# Mutations in a nanobody directed at a head-tail adaptor protein

Target, the head-tail adaptor protein from Hymenobacteraceae: MRTGDHRHRITLWQDVPEKQPNGDLTGERVHILDMWAKVTPMTGTRALNAAQILNGRPYEIEVRNPSPVQVTEDMLVQWDDTFITVKSAVDLDARGEVVLITGTATK

Starting nanobody, numbered sequentially along its chain: DVQLQASGGGSVQAGGSLRLSCVASQNASLSNIAGWYRQVPGSQRERVALIVQNYTNYAGSVEGRFTISRDNAKNSIYLQMNNLKPEDSAVYYCRAHAGETYWGQGTQVTVSS

This is the structural model for those sequences.
């Protein structure tokens, strides 16, 4: 990992679900923290495969380990005006230096 | 089923302190998302403090005065409320999210000037 590659400022939000009277789940997005990251739209065959499964524009987001928070599937990453719903977060390598977040944006 | 028991409310003069406690009936239900909300009659419940993992989020009106904490061994969360103001008067509810959202029964906090 090179520190210069993590030049994107992202905001991490926690979805806190609330059930509405009509049965729909709506909720509150609660700010967790802002952090530096590398945000990369997926391209090529990986993007096609991911878009087919995830029904959205797929992204990869790298953050430095240790992350101040464990990223989970009920969170959203905000980059500028783009909201990326987290699909997975895994340690990228055996050295434990990077957490790789995969997610999708619908707009 | 998760049951949340909130306690520690009462009457106090402005500038005083109270500590709210919330105990969950099942282990681990407070280990992810848990927090405190408050409600004044005629208004919607508003978030006071939330803890997600080791990260805390506070409403602006209470930041610096209130502190949320969690003790997993006692399956409990707490809200330390310092420098209380009359506008902090409300029913305080604890909340947990573990697959579903669970609420405590509420505890009344009354701050007199």
């Amino acid at each position: 990992m090179r520190t210069g590659d993590h030049r994107h400022r992202i905001t991490l939000w926690q979805d806190v679900p609330e059930k509405q009277p009509n049965g729909d789940l709506t909720g509150e997005r609660v700010h967790i923290l802002d952090m530096w990251a590398k945000v990369t739209p997926m391209t090529g065959t990986r993007a096609l495969n991911a878009a087919q499964i995830l029904n959205g524009r797929p992204y990869e987001i790298e953050v430095r380990n240790p992350s101040p928070v464990q990223v989970t599937e009920d969170m959203l990453v905000q980059w500028d005006d783009t909201f990326i719903t987290v699909k997975s977060a895994v340690d990228l390598d055996a050295r434990g230096e990077v957490v790789l977040i995969t997610g999708t944006a619908t707009k | 089923d998760v049951q949340l028991q909130a306690s520690g409310g009462g009457s106090v003069q402005a500038g005083g302190s109270l500590r709210l406690s919330c105990v969950a009936s099942q282990n681990a239900s407070l280990s992810n998302i848990a927090g405190w909300y408050r409600q004044v009659p005629g208004s919607q419940r508003e978030r006071v403090a939330l803890i997600v993992q080791n990260y805390t989020n506070y409403a602006g009106s209470v930041e610096g005065r209130f502190t949320i904490s969690r003790d997993n061994a006692k399956n409990s969360i707490y809200l330390q409320m310092n420098n209380l103001k009359p506008e902090d008067s409300a029913v305080y509810y604890c909340r947990a999210h573990a697959g579903e959202t669970y609420w405590g029964q509420g505890t009344q906090v009354t701050v007199s000037s």

All structures and binding outcomes here are computed predictions, with no measurements behind them.

## 1. Positions 50 and 55

Once L to N at position 50 and Y to R at position 55 were introduced into the binder's CDR2, the predicted interaction weakened sharply. L50 had rested against target V30, while Y55 had contacted target I32 and L33 and hydrogen-bonded to the I32 backbone. Polar replacements probably suited this hydrophobic patch poorly, but the variant could not be placed reliably on the target. The starting sequence remained the working design.

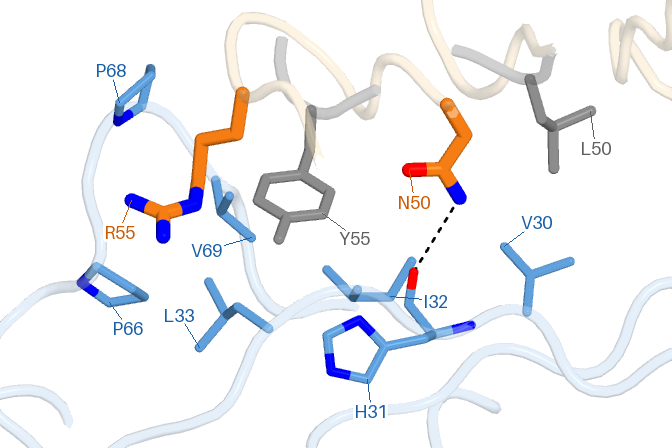
Y to R at position 55 and L to N at position 50, with old side chains gray, new ones orange and target residues, including V30, I32 and L33, blue. Throughout, dashed lines are the polar contacts of just the one model drawn; the text follows the consensus of the predictions, so the two can differ.

## 2. Position 55

With Y to L at position 55 alone, predicted affinity stayed about level with the working design. Leucine gave up the tyrosine's contacts with target I32 and L33, including the hydrogen bond, and met target V69 instead. The exchange appeared roughly even, and the mutation was not adopted here.

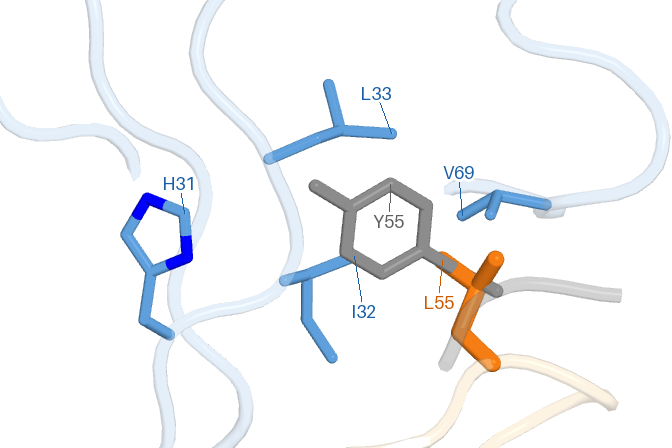
Y to L at position 55, near target I32, L33 and V69.

## 3. Positions 32, 55 and 97

The binder carrying N to F at position 32, Y to L at position 55 and H to Y at position 97 was predicted to outperform the working design. In CDR1, N32 had lacked a stable contact, whereas F32 lay against target Q14 and M75. In CDR3, H97 had reached only target P17, whereas Y97 also covered Q14 and V16. Binder L55 settled among target L33, P68 and V69.

Elsewhere, binder R95 gained a salt bridge to target E28, while binder V52 and N57 lost their packing against target Q14 and V30, respectively. The new rings plausibly buried more surface, although the individual effects were not separated. All three mutations entered the working design.

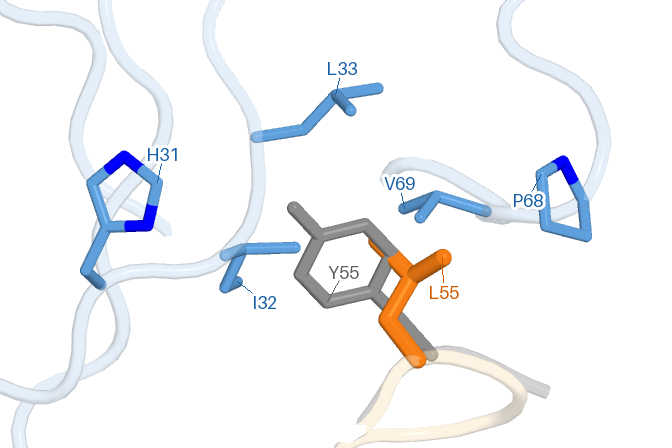
Y to L at position 55, near target L33, P68 and V69.

## 4. Positions 52 and 57

For the variant with V to I at position 52 and N to Q at position 57, both in CDR2, computed affinity improved. I52 contacted target I32, as valine had. N57 had only grazed target V30 and H31, but Q57 hydrogen-bonded to the backbone of target H31 and I32. Its extra methylene probably brought the amide within reach of that strand, though isoleucine may also have contributed. Both mutations were carried forward.

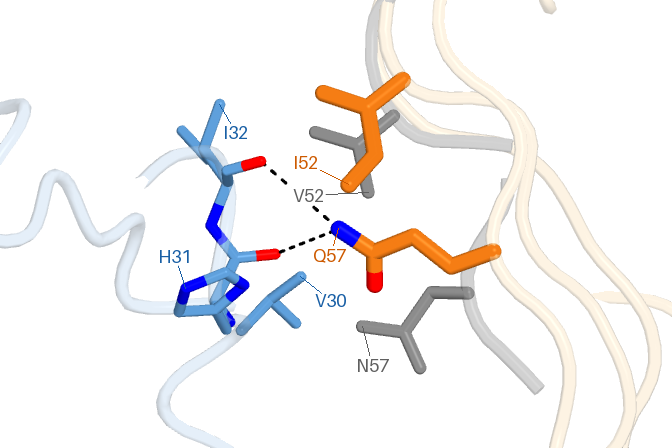
V to I at position 52 and N to Q at position 57, beside target V30, H31 and I32.

## 5. Position 98

Once A to E at position 98 was introduced, the modelled interaction persisted almost unaltered. Neither side chain at this CDR3 position engaged the target consistently, so the added charge apparently had little to attract or repel. The working design kept alanine.

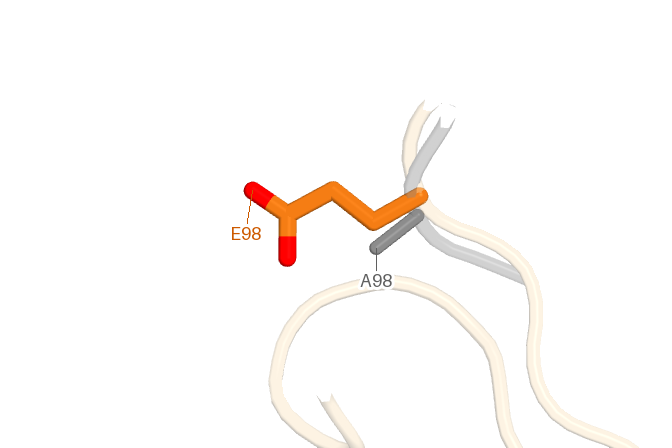
A to E at position 98, with no target residue close enough to draw.

## 6. Position 56

With T to I at position 56, predicted affinity improved over the working design. Neither residue at this CDR2 position made a lasting target contact, but nearby binder N54 gained one with target P68. Isoleucine may have adjusted the loop indirectly; its own contacts did not explain the gain. The mutation joined the working design.

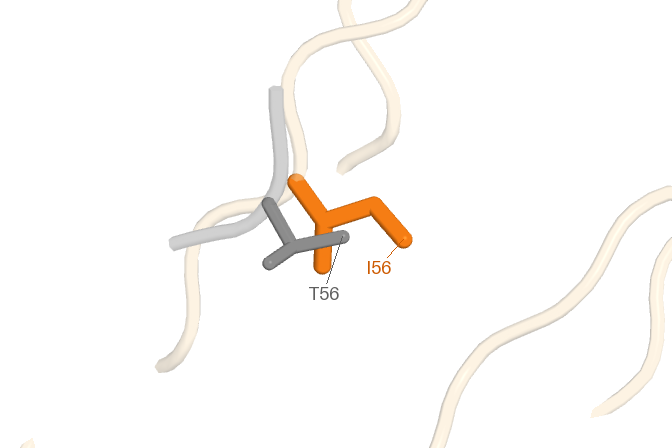
T to I at position 56, with no target residue near enough to appear.

## 7. Position 55

The binder carrying L to F at position 55 fell far below the working design in predicted binding. Leucine had touched target I32, P68 and V69, whereas phenylalanine kept only V69. Binder F32 lost target M75, binder N54 lost target P68, and binder Q57 lost its bond to target I32, although binder L50 and I52 gained target V30. Since tyrosine had matched leucine in the starting sequence, the ring probably conflicted with this particular arrangement of the interface. Leucine was retained.

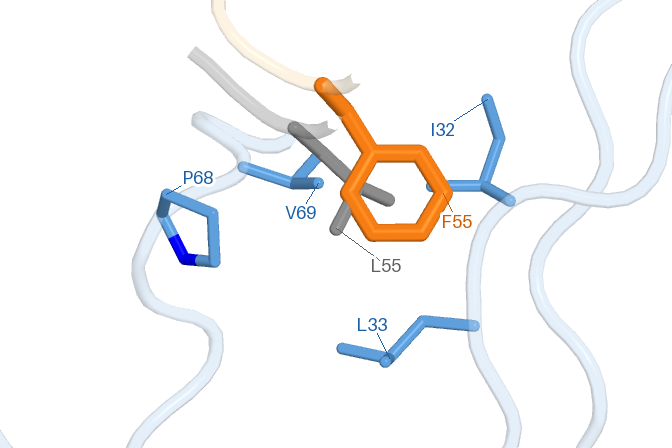
L to F at position 55, among target I32, L33, P68 and V69.

## 8. Positions 32 and 55

For the variant with F to Y at position 32 and L to T at position 55, expected affinity declined steeply. Y32 preserved the contacts with target Q14 and M75 and added a hydrogen bond to Q14. T55 lost target I32 and P68 and merely brushed V69, and binder Q57 lost its bond to target I32. Threonine was plausibly too short and polar for this patch, although its effect was not isolated. Neither mutation was kept.

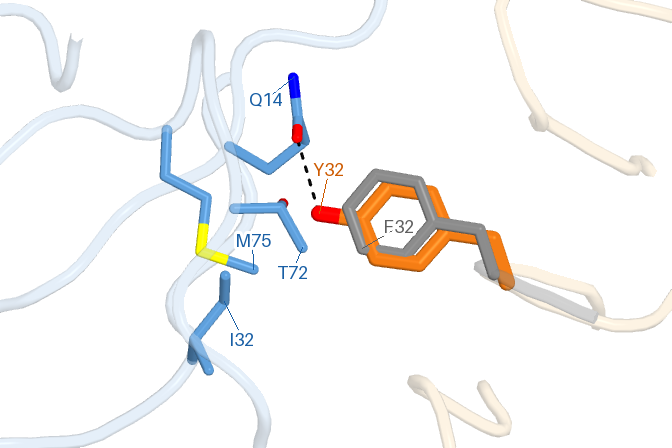
F to Y at position 32, near target Q14, T72 and M75.

## 9. Positions 55 and 95

Once L to F at position 55 and R to I at position 95 were introduced, the predicted interaction weakened greatly, and no dependable bound arrangement emerged. R95, in CDR3, had lain against target V16 and formed salt bridges with target E18 and E28, which uncharged isoleucine could not reproduce. Because F55 alone had already been very damaging, the cost of removing arginine remained uncertain. The variant was set aside.

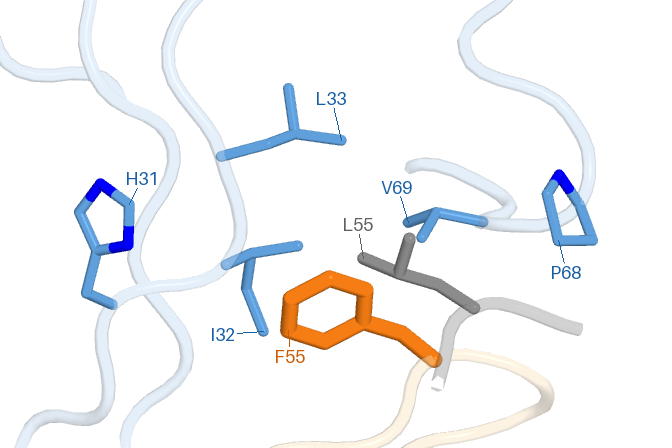
L to F at position 55, with target I32, P68 and V69.

## 10. Positions 28, 32 and 33

With A to V at position 28, F to Y at position 32 and I to L at position 33, all in CDR1, computed affinity diminished. Position 28 had no steady target partner before or after. Y32 hydrogen-bonded to target Q14 but lost M75, while L33 exchanged isoleucine's packing against target Q14 for glancing contacts with V16 and V30. Looser CDR1 packing may have outweighed the new bond and the contacts gained by binder L50 and I52. The working design was unchanged.

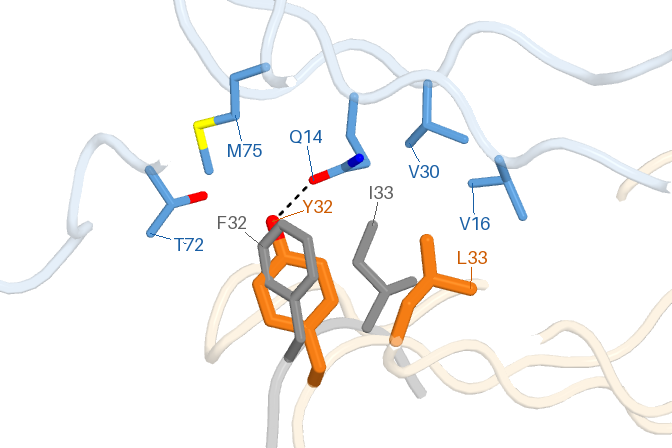
F to Y at position 32 and I to L at position 33, near target Q14, V16, V30 and M75.

## 11. Positions 32 and 50

The binder carrying F to L at position 32 and L to M at position 50 was predicted to underperform the working design by a wide margin. L32 held neither target Q14 nor M75, and M50 lost leucine's faint contact with target V30. Binder Y97 also parted from target Q14, suggesting that the two rings had supported each other there. Both mutations were dropped.

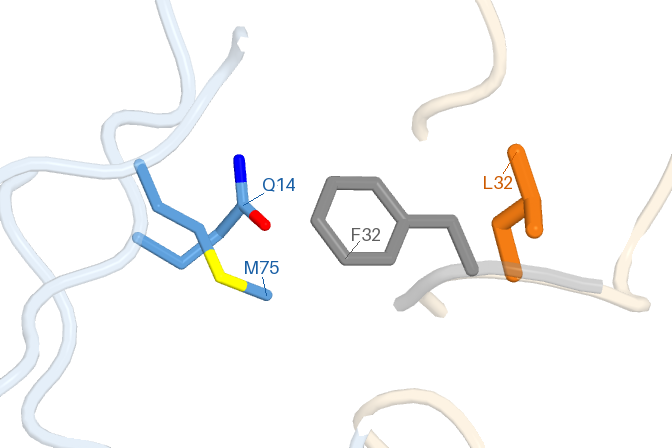
F to L at position 32, beside target Q14 and M75.

## 12. Positions 52, 53 and 57

For the variant with I to Y at position 52, Q to I at position 53 and Q to L at position 57, modelled affinity declined severely, and the binding geometry was uncertain. I52 had contacted target I32, and Q53 had lain along target V69 and Q70. Hydrogen bonds had linked Q53 to the backbone of target Q70, and Q57 to that of target H31 and I32. Aliphatic side chains could not supply such bonds, and tyrosine may have crowded the site. None was carried forward.

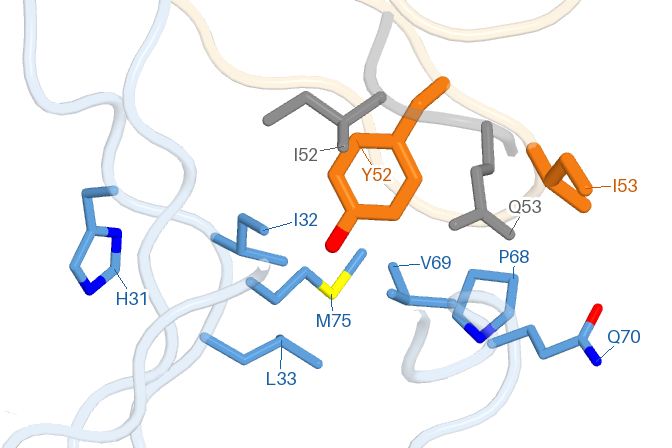
Q to I at position 53 and I to Y at position 52, laid onto the earlier design's pose near target I32, V69 and Q70.

## 13. Positions 52, 54 and 55

Once I to M at position 52, N to I at position 54 and L to I at position 55 were introduced, the computed interaction became much weaker. M52 kept target I32 and added Q14, and I54 still met target P68, but I55 retained only target V69. Binder F32, Q57 and Y97 lost their links to target M75, I32 and Q14, respectively. The resemblance to variant 7 suggested, without proving, a shape mismatch at position 55. The working design stood.

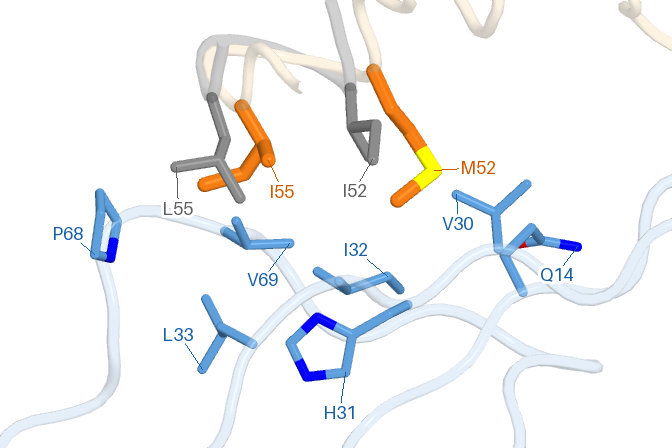
L to I at position 55 and I to M at position 52, among target Q14, I32, P68 and V69.

## 14. Positions 33 and 97

With I to T at position 33 and Y to I at position 97, predicted affinity was greatly diminished. T33 replaced packing against target Q14 with a hydrogen bond, while I97 kept target V16 but lost Q14 and P17. Binder F32 came away from target Q14 and M75, and binder framework residue Y37 lost its hydrogen bond to target E28. The smaller side chains seemed to loosen the surrounding interface, and neither was retained.

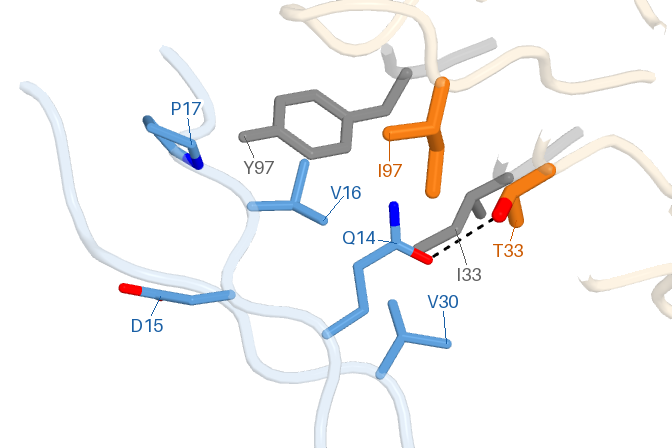
Y to I at position 97 and I to T at position 33, along target Q14, V16 and P17.

## 15. Positions 52 and 57

The binder carrying I to P at position 52 and Q to E at position 57 was predicted to bind far less well than the working design, and yielded no trustworthy complex. Proline may have distorted CDR2 where I52 had met target I32. Glutamate lacked the amide donor with which Q57 could bond to the backbone of target H31 and I32. Either change could have been responsible, and both were discarded.

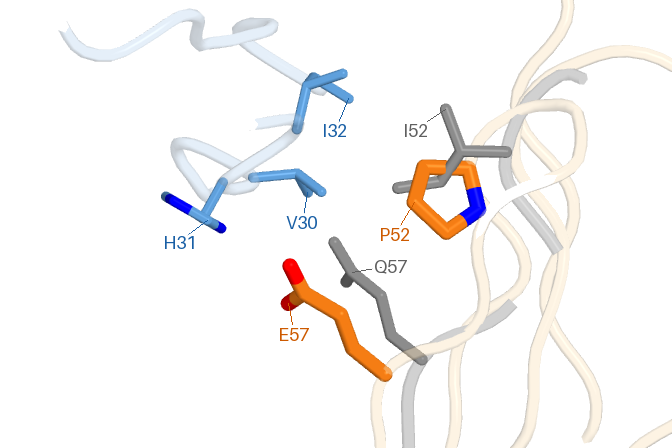
I to P at position 52 and Q to E at position 57, with target V30, H31 and I32.

## 16. Positions 32 and 97

For the variant with F to N at position 32 and Y to H at position 97, which restored both starting residues, expected affinity declined sharply. N32 lost target Q14 and M75, and H97 kept only target P17. Binder Q57 also lost its bond to target I32, and new contacts elsewhere with target V16 and V30 did not compensate. This supported the joint value of F32 and Y97, which were both retained.

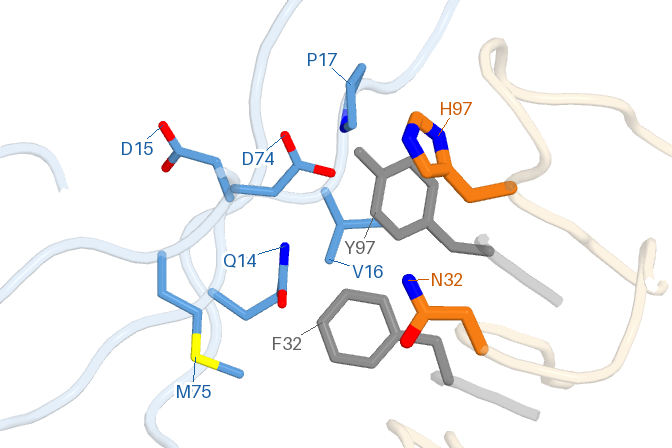
Y to H at position 97 and F to N at position 32, near target Q14, V16, P17 and M75.

## The resulting design and the target's preferences

Variant 6 was the best overall, with far better predicted binding than the start and a moderately confident interface. It carried the new residues F32, I52, L55, I56, Q57 and Y97.

Final sequence: DVQLQASGGGSVQAGGSLRLSCVASQNASLSFIAGWYRQVPGSQRERVALIIQNLIQYAGSVEGRFTISRDNAKNSIYLQMNNLKPEDSAVYYCRAYAGETYWGQGTQVTVSS

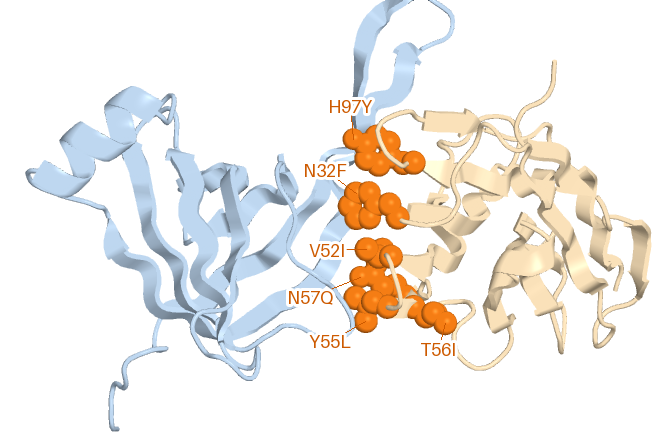
The final complex, with the target pale blue, the binder pale orange and side chains that differ from the start as orange spheres.

The predictions favored aromatic F32 and Y97, alongside I33, to cover target Q14, V16, P17 and M75. In binder CDR2, they favored aliphatic I52 against target I32, leucine at position 55 among target I32, P68 and V69, and glutamines at positions 53 and 57 to bond with the target backbone. Binder I56 appeared to help indirectly. Binder R47 and R95 supplied positive charge for target E28, with R95 also reaching E18, although neither was tested alone.

The predictions argued against phenylalanine at position 55 in this interface. On the less direct evidence of combined mutations, they also disfavored threonine or isoleucine there, smaller side chains at positions 32 and 97, and replacements for the CDR2 glutamines that could not donate a hydrogen bond.